Side-chain swaps in a minibinder against bleomycin resistance protein

The target was the bacterial bleomycin resistance protein.

Target sequence: MTTNPDLVPELAVTDYEASRRFWCDLVGFSLRYERPEEGFGYLVMGRAHLMLDQIDQGRTWATGPLEFPLGRGINFEVQVDNLDGTLQRITEAGWPIFVEPEEKWYRAGDVEIGVRQFLIQDPDGYLVRLQQGIGEKPTSKTHADCTQDVRSSD

Starting minibinder sequence: ATREQALEKDYADLQRMVQGRRALIRLAAGDEKLVAGFRALLRRNLRNAAQSRRELEAERRRLAQ

This is the structural model for those sequences.
């Protein structure tokens, strides 16, 4: 059914149980397996895979001091099927929102892809961008006249 | 970015940690051992936020001189 992806991030975390609750109960991952005595868990949601590894209990390959917020310079874009339901679950739990819901359109070749998204931080500050597609529209295609072109740009 | 702005960001970050820990306690309701552990961590989060607030207030007083 699901195969392991060729890239699986592993997050160093300060409190494995807190992170597992966040990623599973609020975001919607499922625990595939865990080694709680090592502070380790393997989580899956659809095709997204994520590992949690508690600092000082598991094997942590830190390249320098780990200081809150962790994951500086990274965000995890996570596709969800029902963004409003996820948002409701998160806000009903009282979890803080980092960036309130917004609608964005991004150019992707000859189309713009529309998404709704909001951002939260996990318990260690890892930035999570929860996102749902809302459609596509052509970018400014060359409609010039049918004979001229087949391509547009902006 | 000023020292005051950096302290404001730090305090806001710690306030979010406190809020998140309270949410974790609610999610763990029914598991007494887990709740007790989360409450101990909440007390630490609250101490850190209080210290951060004191540092911010001290910097604001310094700037008011």
């Amino acid at each position: 059914m699901t195969t392991n992806p060729d890239l699986v991030p592993e997050l160093a975390v300060t409190d494995y149980e807190a992170s597992r609750r966040f990623w599973c109960d609020l975001v919607g991952f499922s625990l595939r397996y865990e080694r709680p005595e090592e502070g380790f868990g393997y989580l899956v949601m659809g095709r997204a895979h994520l590992m949690l590894d508690q600092i000082d209990q598991g094997r942590t390959w830190a390249t320098g001091p780990l200081e809150f917020p962790l994951g500086r310079g990274i965000n995890f874009e996570v596709q969800v099927d029902n963004l409003d339901g996820t948002l409701q679950r998160i806000t009903e739990a009282g979890w803080p929102i980092f960036v309130e819901p917004e609608e964005k359109w991004y150019r992707a070749g000859d189309v713009e892809i529309g998404v709704r998204q909001f951002l939260i931080q996990d318990p260690d500050g890892y930035l999570v961008r929860l996102q749902q597609g809302i459609g596509e529209k052509p970018t400014s295609k060359t409609h010039a006249d049918c004979t001229q072109d087949v391509r547009s740009s902006d | 970015a000023t020292r005051e702005q950096a302290l404001e960001k730090d305090y806001a970050d710690l306030q979010r940690m406190v809020q998140g820990r309270r949410a974790l306690i609610r999610l763990a309701a029914g598991d007494e051992k887990l709740v007790a552990g989360f409450r101990a961590l909440l007390r630490r989060n609250l101490r850190n936020a209080a210290q951060s607030r004191r540092e911010l207030e001290a910097e604001r007083r310094r700037l008011a001189q």

All structures and statements about binding here came from computation, and none was measured in an experiment.

The first variant made the swaps M17S/R26E in the starting design and was far less likely to bind, by the model. On the binder's first helix, Met17 had rested against target Phe68, and Arg26 had hydrogen-bonded to the backbone of target Ala93. No reliable pose emerged. Serine offers little nonpolar surface and glutamate cannot replace arginine as a hydrogen-bond donor, so either swap could have been responsible.

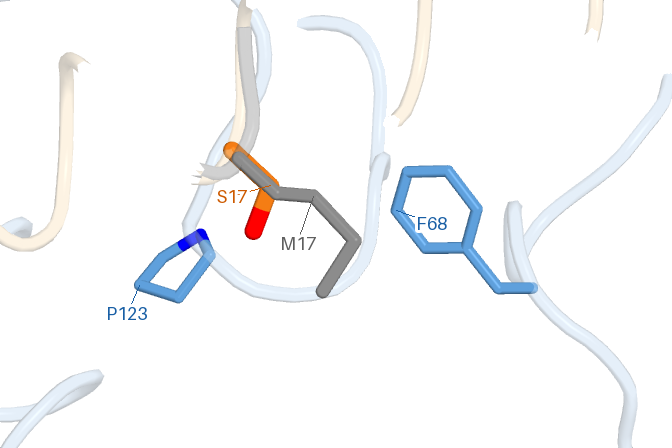
M17S laid onto the earlier pose near target Phe68 and Pro123, with the old side chain gray, the new one orange and target residues blue. Each close-up shows one of several predicted models, with close polar atoms joined by dashes; some don't hold up in repeat predictions, and the text doesn't count them.

L24R/L34F, also made in the starting design, was predicted to be very harmful. Binder Leu24 had lain against target Ala18 and Trp95, while Leu34, on the second helix, had touched target Glu17. The variant could not be placed with confidence. A charged arginine probably suited the nonpolar patch poorly, although its effect was not separated from that of the bulkier phenylalanine.

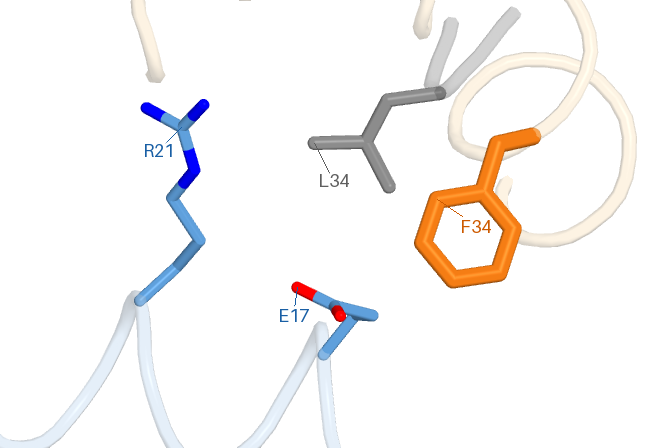
L34F laid onto the earlier pose, beside target Glu17 and Arg21.

With R16I/Q19W, the modelled interface deteriorated sharply. Binder Arg16 had stretched over target Pro96 and Phe98 and hydrogen-bonded to Gln121. Binder Gln19 had also touched Pro96 while bonding to the target backbone at Gly94. The swaps replaced flexible polar side chains with stiffer hydrophobic ones, plausibly costing both bonds, but the pose was too uncertain to tell.

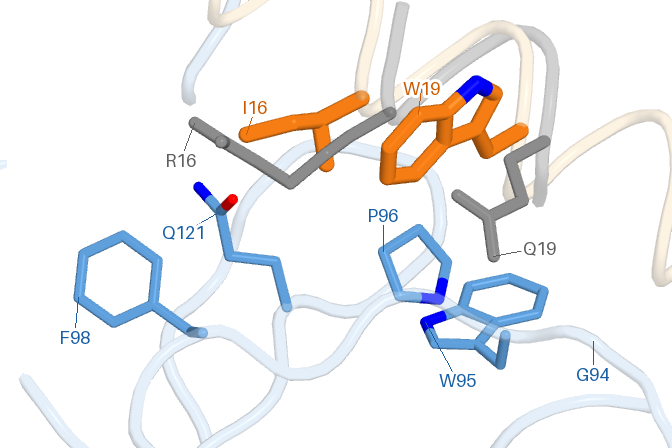
R16I/Q19W with target Gly94, Trp95, Pro96, Phe98 and Gln121.

D13S was predicted to be helpful and became the running best. Asp13 on the binder's first helix had leaned on target Phe68, whereas serine touched target Pro69 and hydrogen-bonded to Gln121. Binder Leu14 now reached Phe68, binder Met17 reached target Asp124, and binder Asp10 formed a salt bridge with target Arg72, although the bridge from binder Arg21 to target Asp15 was lost. A small, neutral side chain may have let this stretch of helix settle more closely.

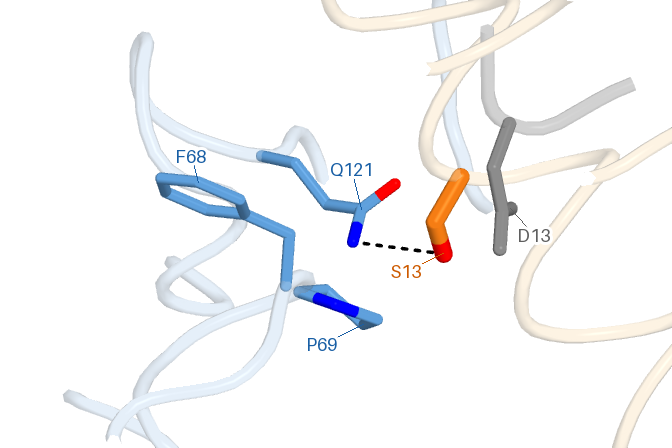
D13S with target Phe68, Pro69 and Gln121.

Adding A23V/L46Q improved the modelled interface greatly, and both swaps joined D13S in the running best. Binder Ala23 had touched only target Trp95, while valine, with its extra methyl groups, also covered Ala93 and Gly94. The salt bridge from binder Arg21 to target Asp15 returned. Position 46 on the second helix made no lasting target contact as either residue, which points to valine as the likelier contributor, though neither swap was made alone.

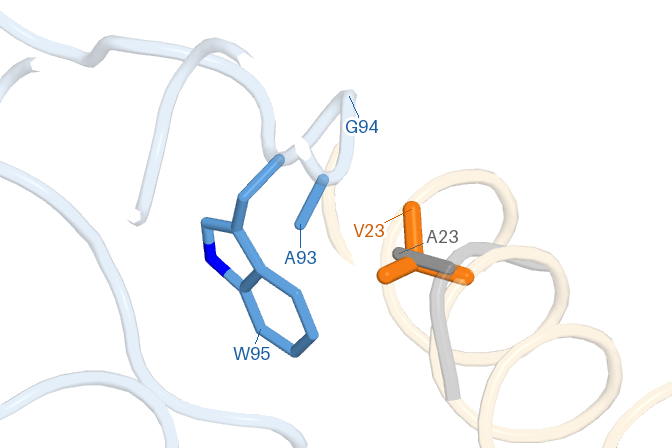
A23V with target Ala93, Gly94 and Trp95.

The R21H/L24A variant was expected to be a much weaker binder than the running best. Binder Arg21 had paired with target Asp15, and binder Leu24 had sat among target Ala18, Trp95 and Pro123. No dependable pose was found. Histidine is shorter than arginine and mostly uncharged, and alanine fills less room than leucine, so both the charge pairing and the packing may have suffered.

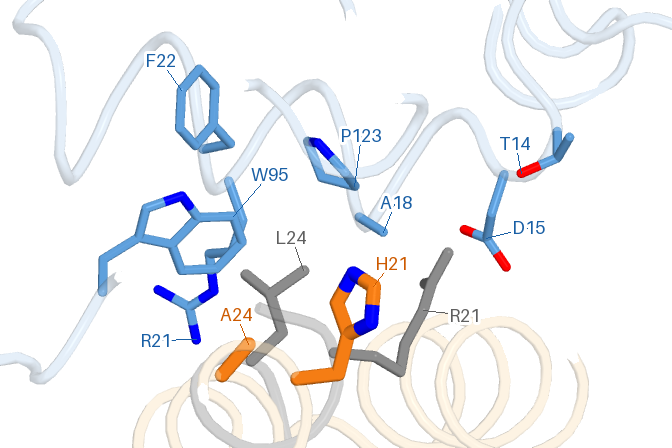
R21H/L24A with target Asp15, Ala18, Phe22, Trp95 and Pro123.

R16H/N48L made the design less likely to bind, by the model. Histidine at binder position 16 kept the packing against target Pro96 and Phe98 and the hydrogen bond to Gln121. On the second helix, Leu48 settled against target Phe68, which asparagine had only grazed, and binder Asp10 gained contact with target Pro69. These contacts did not explain the decline.

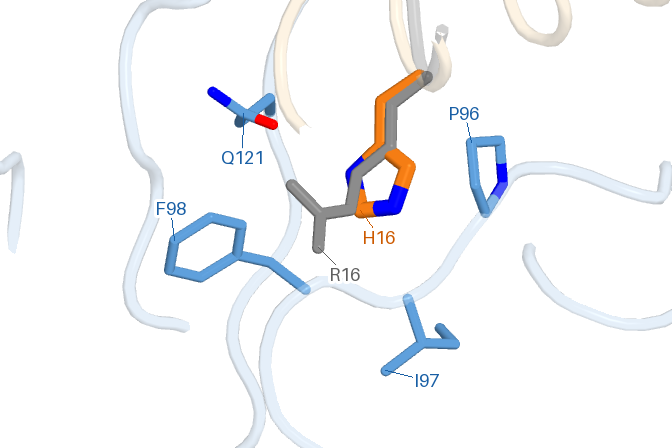
R16H with target Pro96, Ile97, Phe98 and Gln121.

The pair R16I/L34Q was predicted to be strongly harmful and gave no trustworthy pose. An isoleucine side chain could not supply the hydrogen bond from binder Arg16 to target Gln121, and glutamine put a polar group where binder Leu34 had lain against target Glu17 and Arg21. R16I had now appeared in two steep declines, casting suspicion on it, but each time with a partner swap.

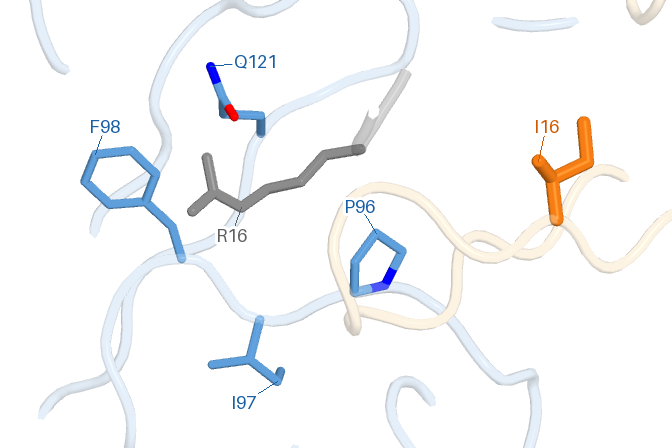
R16I laid onto the earlier pose, with target Pro96, Ile97, Phe98 and Gln121.

With D10Y, the modelled interface deteriorated. Binder Asp10, early in the first helix, had formed a salt bridge with target Arg72, which tyrosine only brushed. Binder Leu14 also lost target Phe68, and binder Met17 lost target Pro69. The large ring may have disturbed the neighbouring packing while adding little of its own.

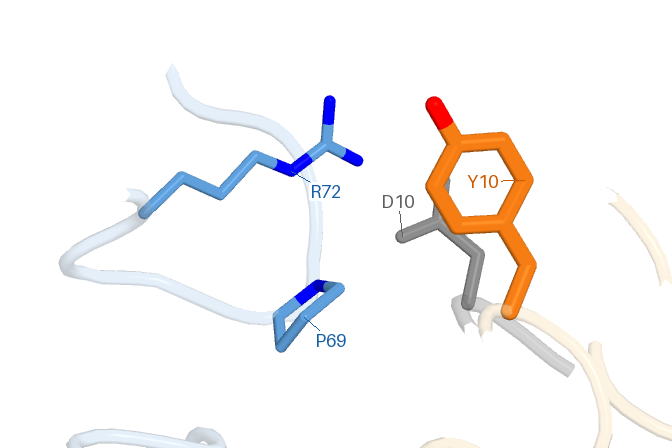
D10Y with target Pro69 and Arg72.

R16E/L34Q was expected to give a far weaker binder. Glutamate at binder position 16 still touched target Pro96 but lost Phe98 and the hydrogen bond to Gln121. Binder Gln34 kept the packing against target Glu17 and Arg21 and added hydrogen bonds to both, and the backbone of binder Leu27 also bonded to that arginine. Since the lost contacts were at position 16, removing its long, positive side chain seemed the likelier cause.

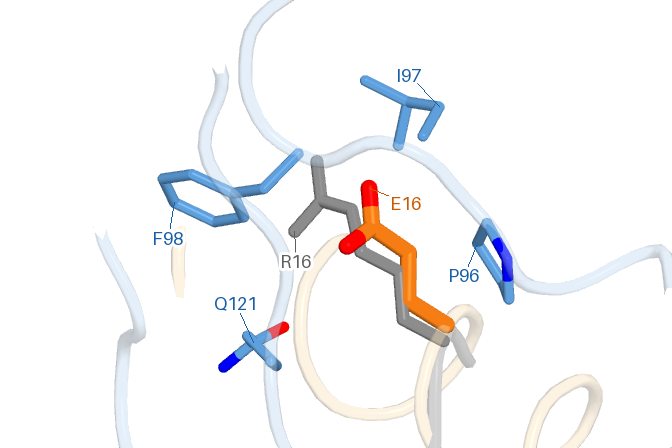
R16E with target Pro96, Ile97, Phe98 and Gln121.

By the model, M17L/L24H was much less likely to bind. In the running best, binder Met17 lay among target Phe68, Pro69, Pro123, Asp124 and Gly125, and binder Leu24 covered target Ala18, Trp95 and Pro123. The variant's placement was uncertain. Branched leucine may have fitted between the target loops less well than flexible methionine, or polar histidine may have been a poor match for the nonpolar patch.

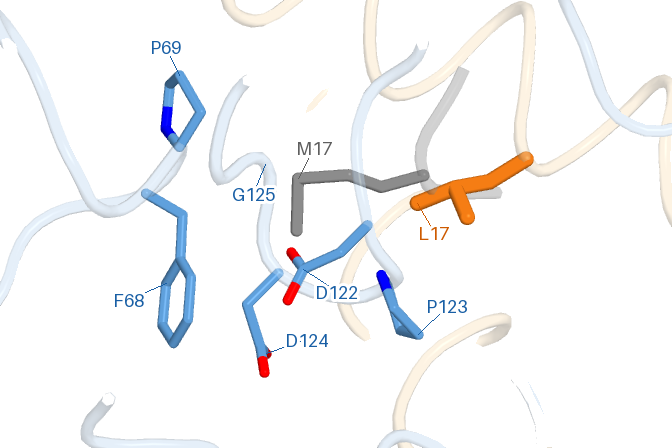
M17L laid onto the earlier pose, with target Phe68, Pro69 and Asp122 through Gly125.

S13V/L34Y was predicted to be harmful. Binder Val13 still touched target Pro69 but, lacking a hydroxyl, bonded to target Gln121 through its own backbone. Binder Tyr34 kept contact with target Glu17 but not target Arg21. Elsewhere, binder Arg16 lost its bond to Gln121, and the salt bridges to target Arg72 and Asp15 disappeared, with binder Arg21 turning to target Thr14 and Pro123. This polar rearrangement could not be assigned to either swap alone.

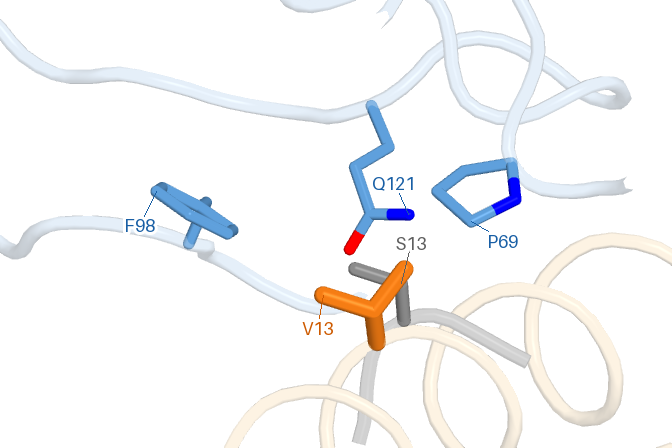
S13V with target Pro69, Phe98 and Gln121.

L41Q was predicted to be harmless, but it brought no gain and was not kept. Leu41 on the binder's second helix had rested on target Asp15, whereas glutamine only skimmed target Thr14 and Asp15. The leucine's packing apparently contributed little, as might be expected beside a charged side chain.

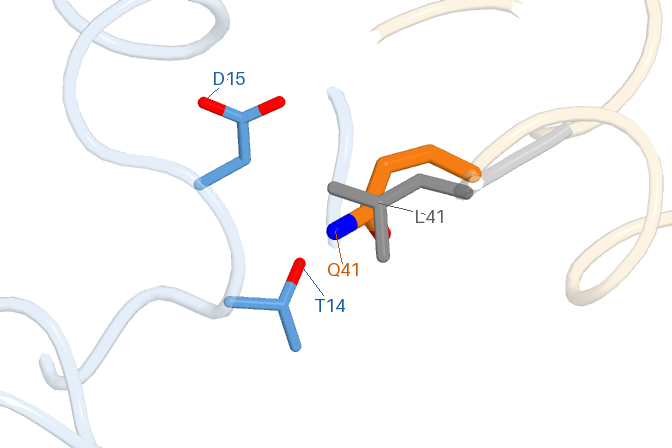
L41Q with target Thr14 and Asp15.

Under M17D/R21K, the modelled interface deteriorated severely. Binder Asp17 retained only target Phe68 from methionine's broad contact, and binder Lys21 bonded to the backbone of target Pro123 instead of pairing with Asp15. Binder Phe38 also lost Asp15, and new contacts from binder Ser13 and Leu27 did not compensate. A short, negative side chain near target Asp124 was plausibly costly, though the lysine may have shared the blame.

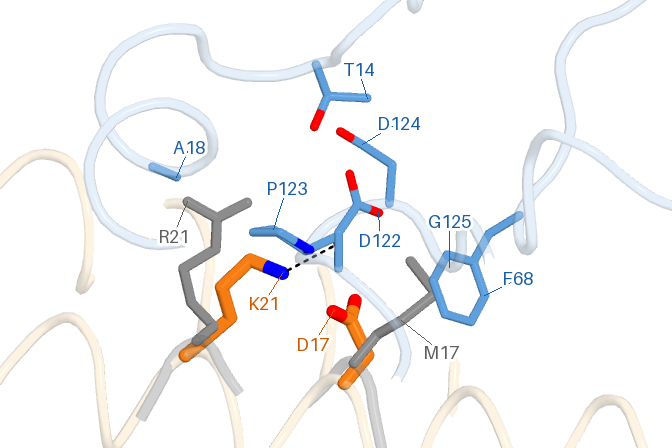
M17D/R21K with target Thr14, Ala18, Phe68 and Asp122 through Gly125.

D10H left the design about as likely to bind, by the model, and the running best stayed unchanged. Histidine exchanged the salt bridge with target Arg72 for a hydrogen bond to the backbone of target Phe68. The bridge from binder Arg21 to target Asp15 also went, suggesting that neither charge pair was essential.

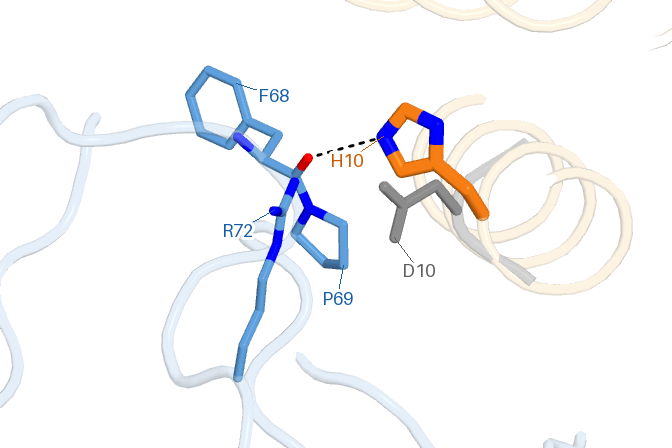
D10H with target Phe68, Pro69 and Arg72.

The A1M/D10K variant was expected to be a stronger binder, and both swaps were carried into the running best. The binder's first residue had no persistent target contact before or after. Binder Lys10 replaced the salt bridge with a positive charge close to target Arg72, which would ordinarily be repulsive. The contacts therefore did not account for the gain, and neither swap could be credited separately.

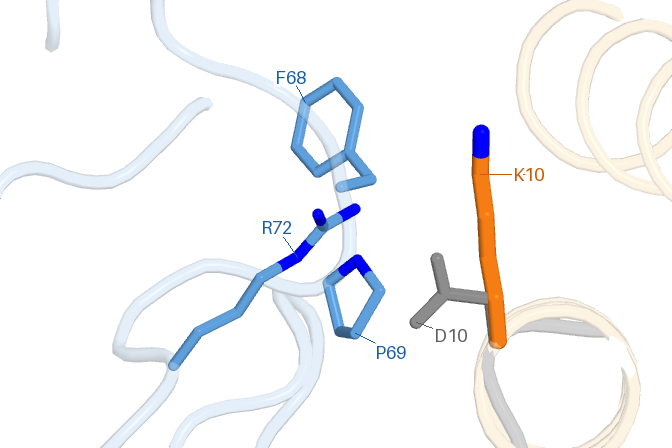
D10K with target Phe68, Pro69 and Arg72.

With F38M/L41Q, the modelled interface held roughly level, and the swaps were not kept. Phe38 on the binder's second helix had covered target Asp15, Glu17 and Ala18, while methionine reached only Ala18. Binder Gln41 made glancing contact with target Thr14 and Asp15, and binder Arg21 lost its salt bridge. This part of the second helix seemed to tolerate lighter packing.

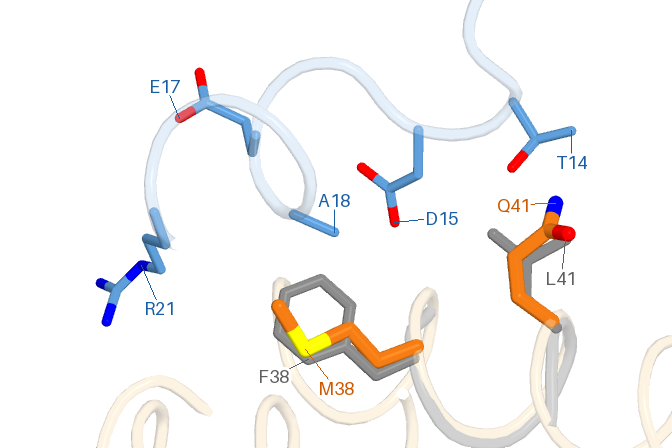
F38M/L41Q with target Thr14, Asp15, Glu17, Ala18 and Arg21.

M17V/R26W was predicted to be very harmful, and the pose shifted. Binder Val17 touched only target Phe68, while binder Trp26 lay against target Ala93 without arginine's hydrogen bond to its backbone. Binder Ser13 lost target Pro69, binder Leu24 lost target Pro123, and binder Lys10 was no longer near target Arg72. Valine was probably too short to span the loops as methionine had, though the bulky tryptophan could also have displaced the helix.

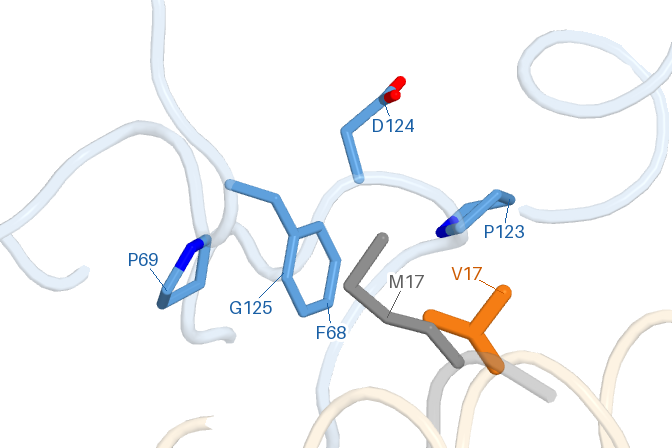
M17V with target Phe68, Pro69, Pro123, Asp124 and Gly125.

V23L was expected to yield a weaker binder. Leucine kept contact with target Ala93 and Trp95 but lost Gly94, and a new hydrogen bond from binder Arg21 to target Thr14 did not make up for it. Both side chains are hydrophobic, so the difference probably lay in shape, with compact valine fitting more snugly against the target backbone.

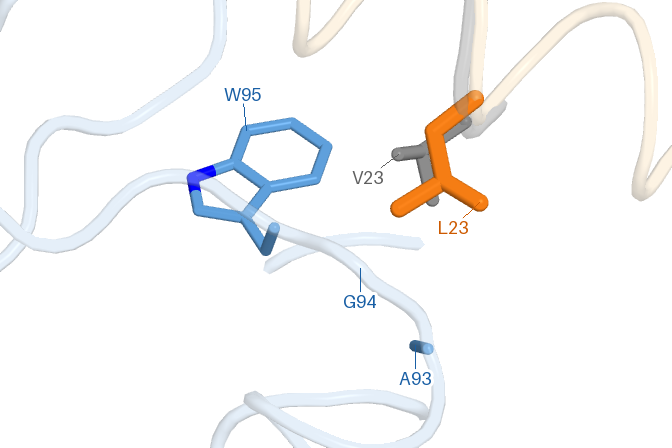
V23L with target Ala93, Gly94 and Trp95.

The best design overall carried A1M/D10K/D13S/A23V/L46Q and was, by the model, far more likely to bind than the start, with a confidently predicted interface.

Final sequence: MTREQALEKKYASLQRMVQGRRVLIRLAAGDEKLVAGFRALLRRNQRNAAQSRRELEAERRRLAQ

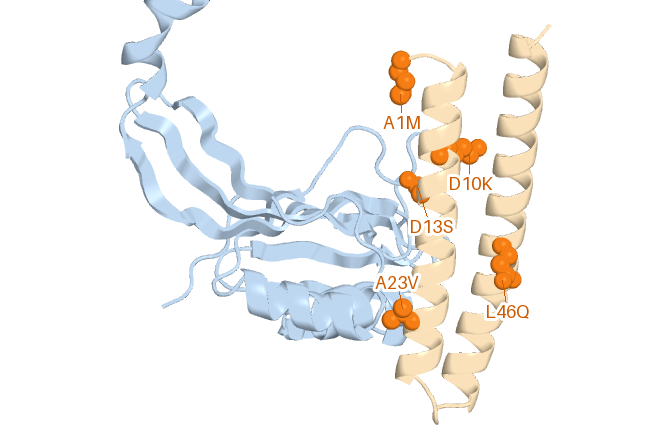
The whole final complex, with the target pale blue, the binder pale orange and the side chains that differ from the start as orange spheres.

For this target, the predictions favored a binder whose first helix carried most of the interface through closely fitted nonpolar side chains. Binder Met17 spanned target Phe68, Pro69 and Pro123 through Gly125, binder Val23 fitted against target Ala93 through Trp95, and binder Leu24 covered target Ala18, Trp95 and Pro123. Around these, the favored polar residues were a small serine at position 13 and a long arginine at 16, both bonding to target Gln121, with the arginine also lying over Pro96 and Phe98. Binder Gln19 and Arg26 bonded to the target backbone, and binder Arg21 paired with target Asp15.

The predictions argued against aspartate at binder position 13, leucine at 23 and tyrosine at 10. Every variant that replaced binder Arg16, Met17 or Leu24 also fared worse, as did those replacing Gln19, Arg21, Arg26 or Leu34, though all of that evidence came from paired swaps. There was more freedom at positions 38 and 41, which accepted methionine and glutamine, and at position 10, which accepted histidine or, alongside A1M, lysine. Preserving the fit of the first helix appeared to matter more to predicted binding than keeping either salt bridge.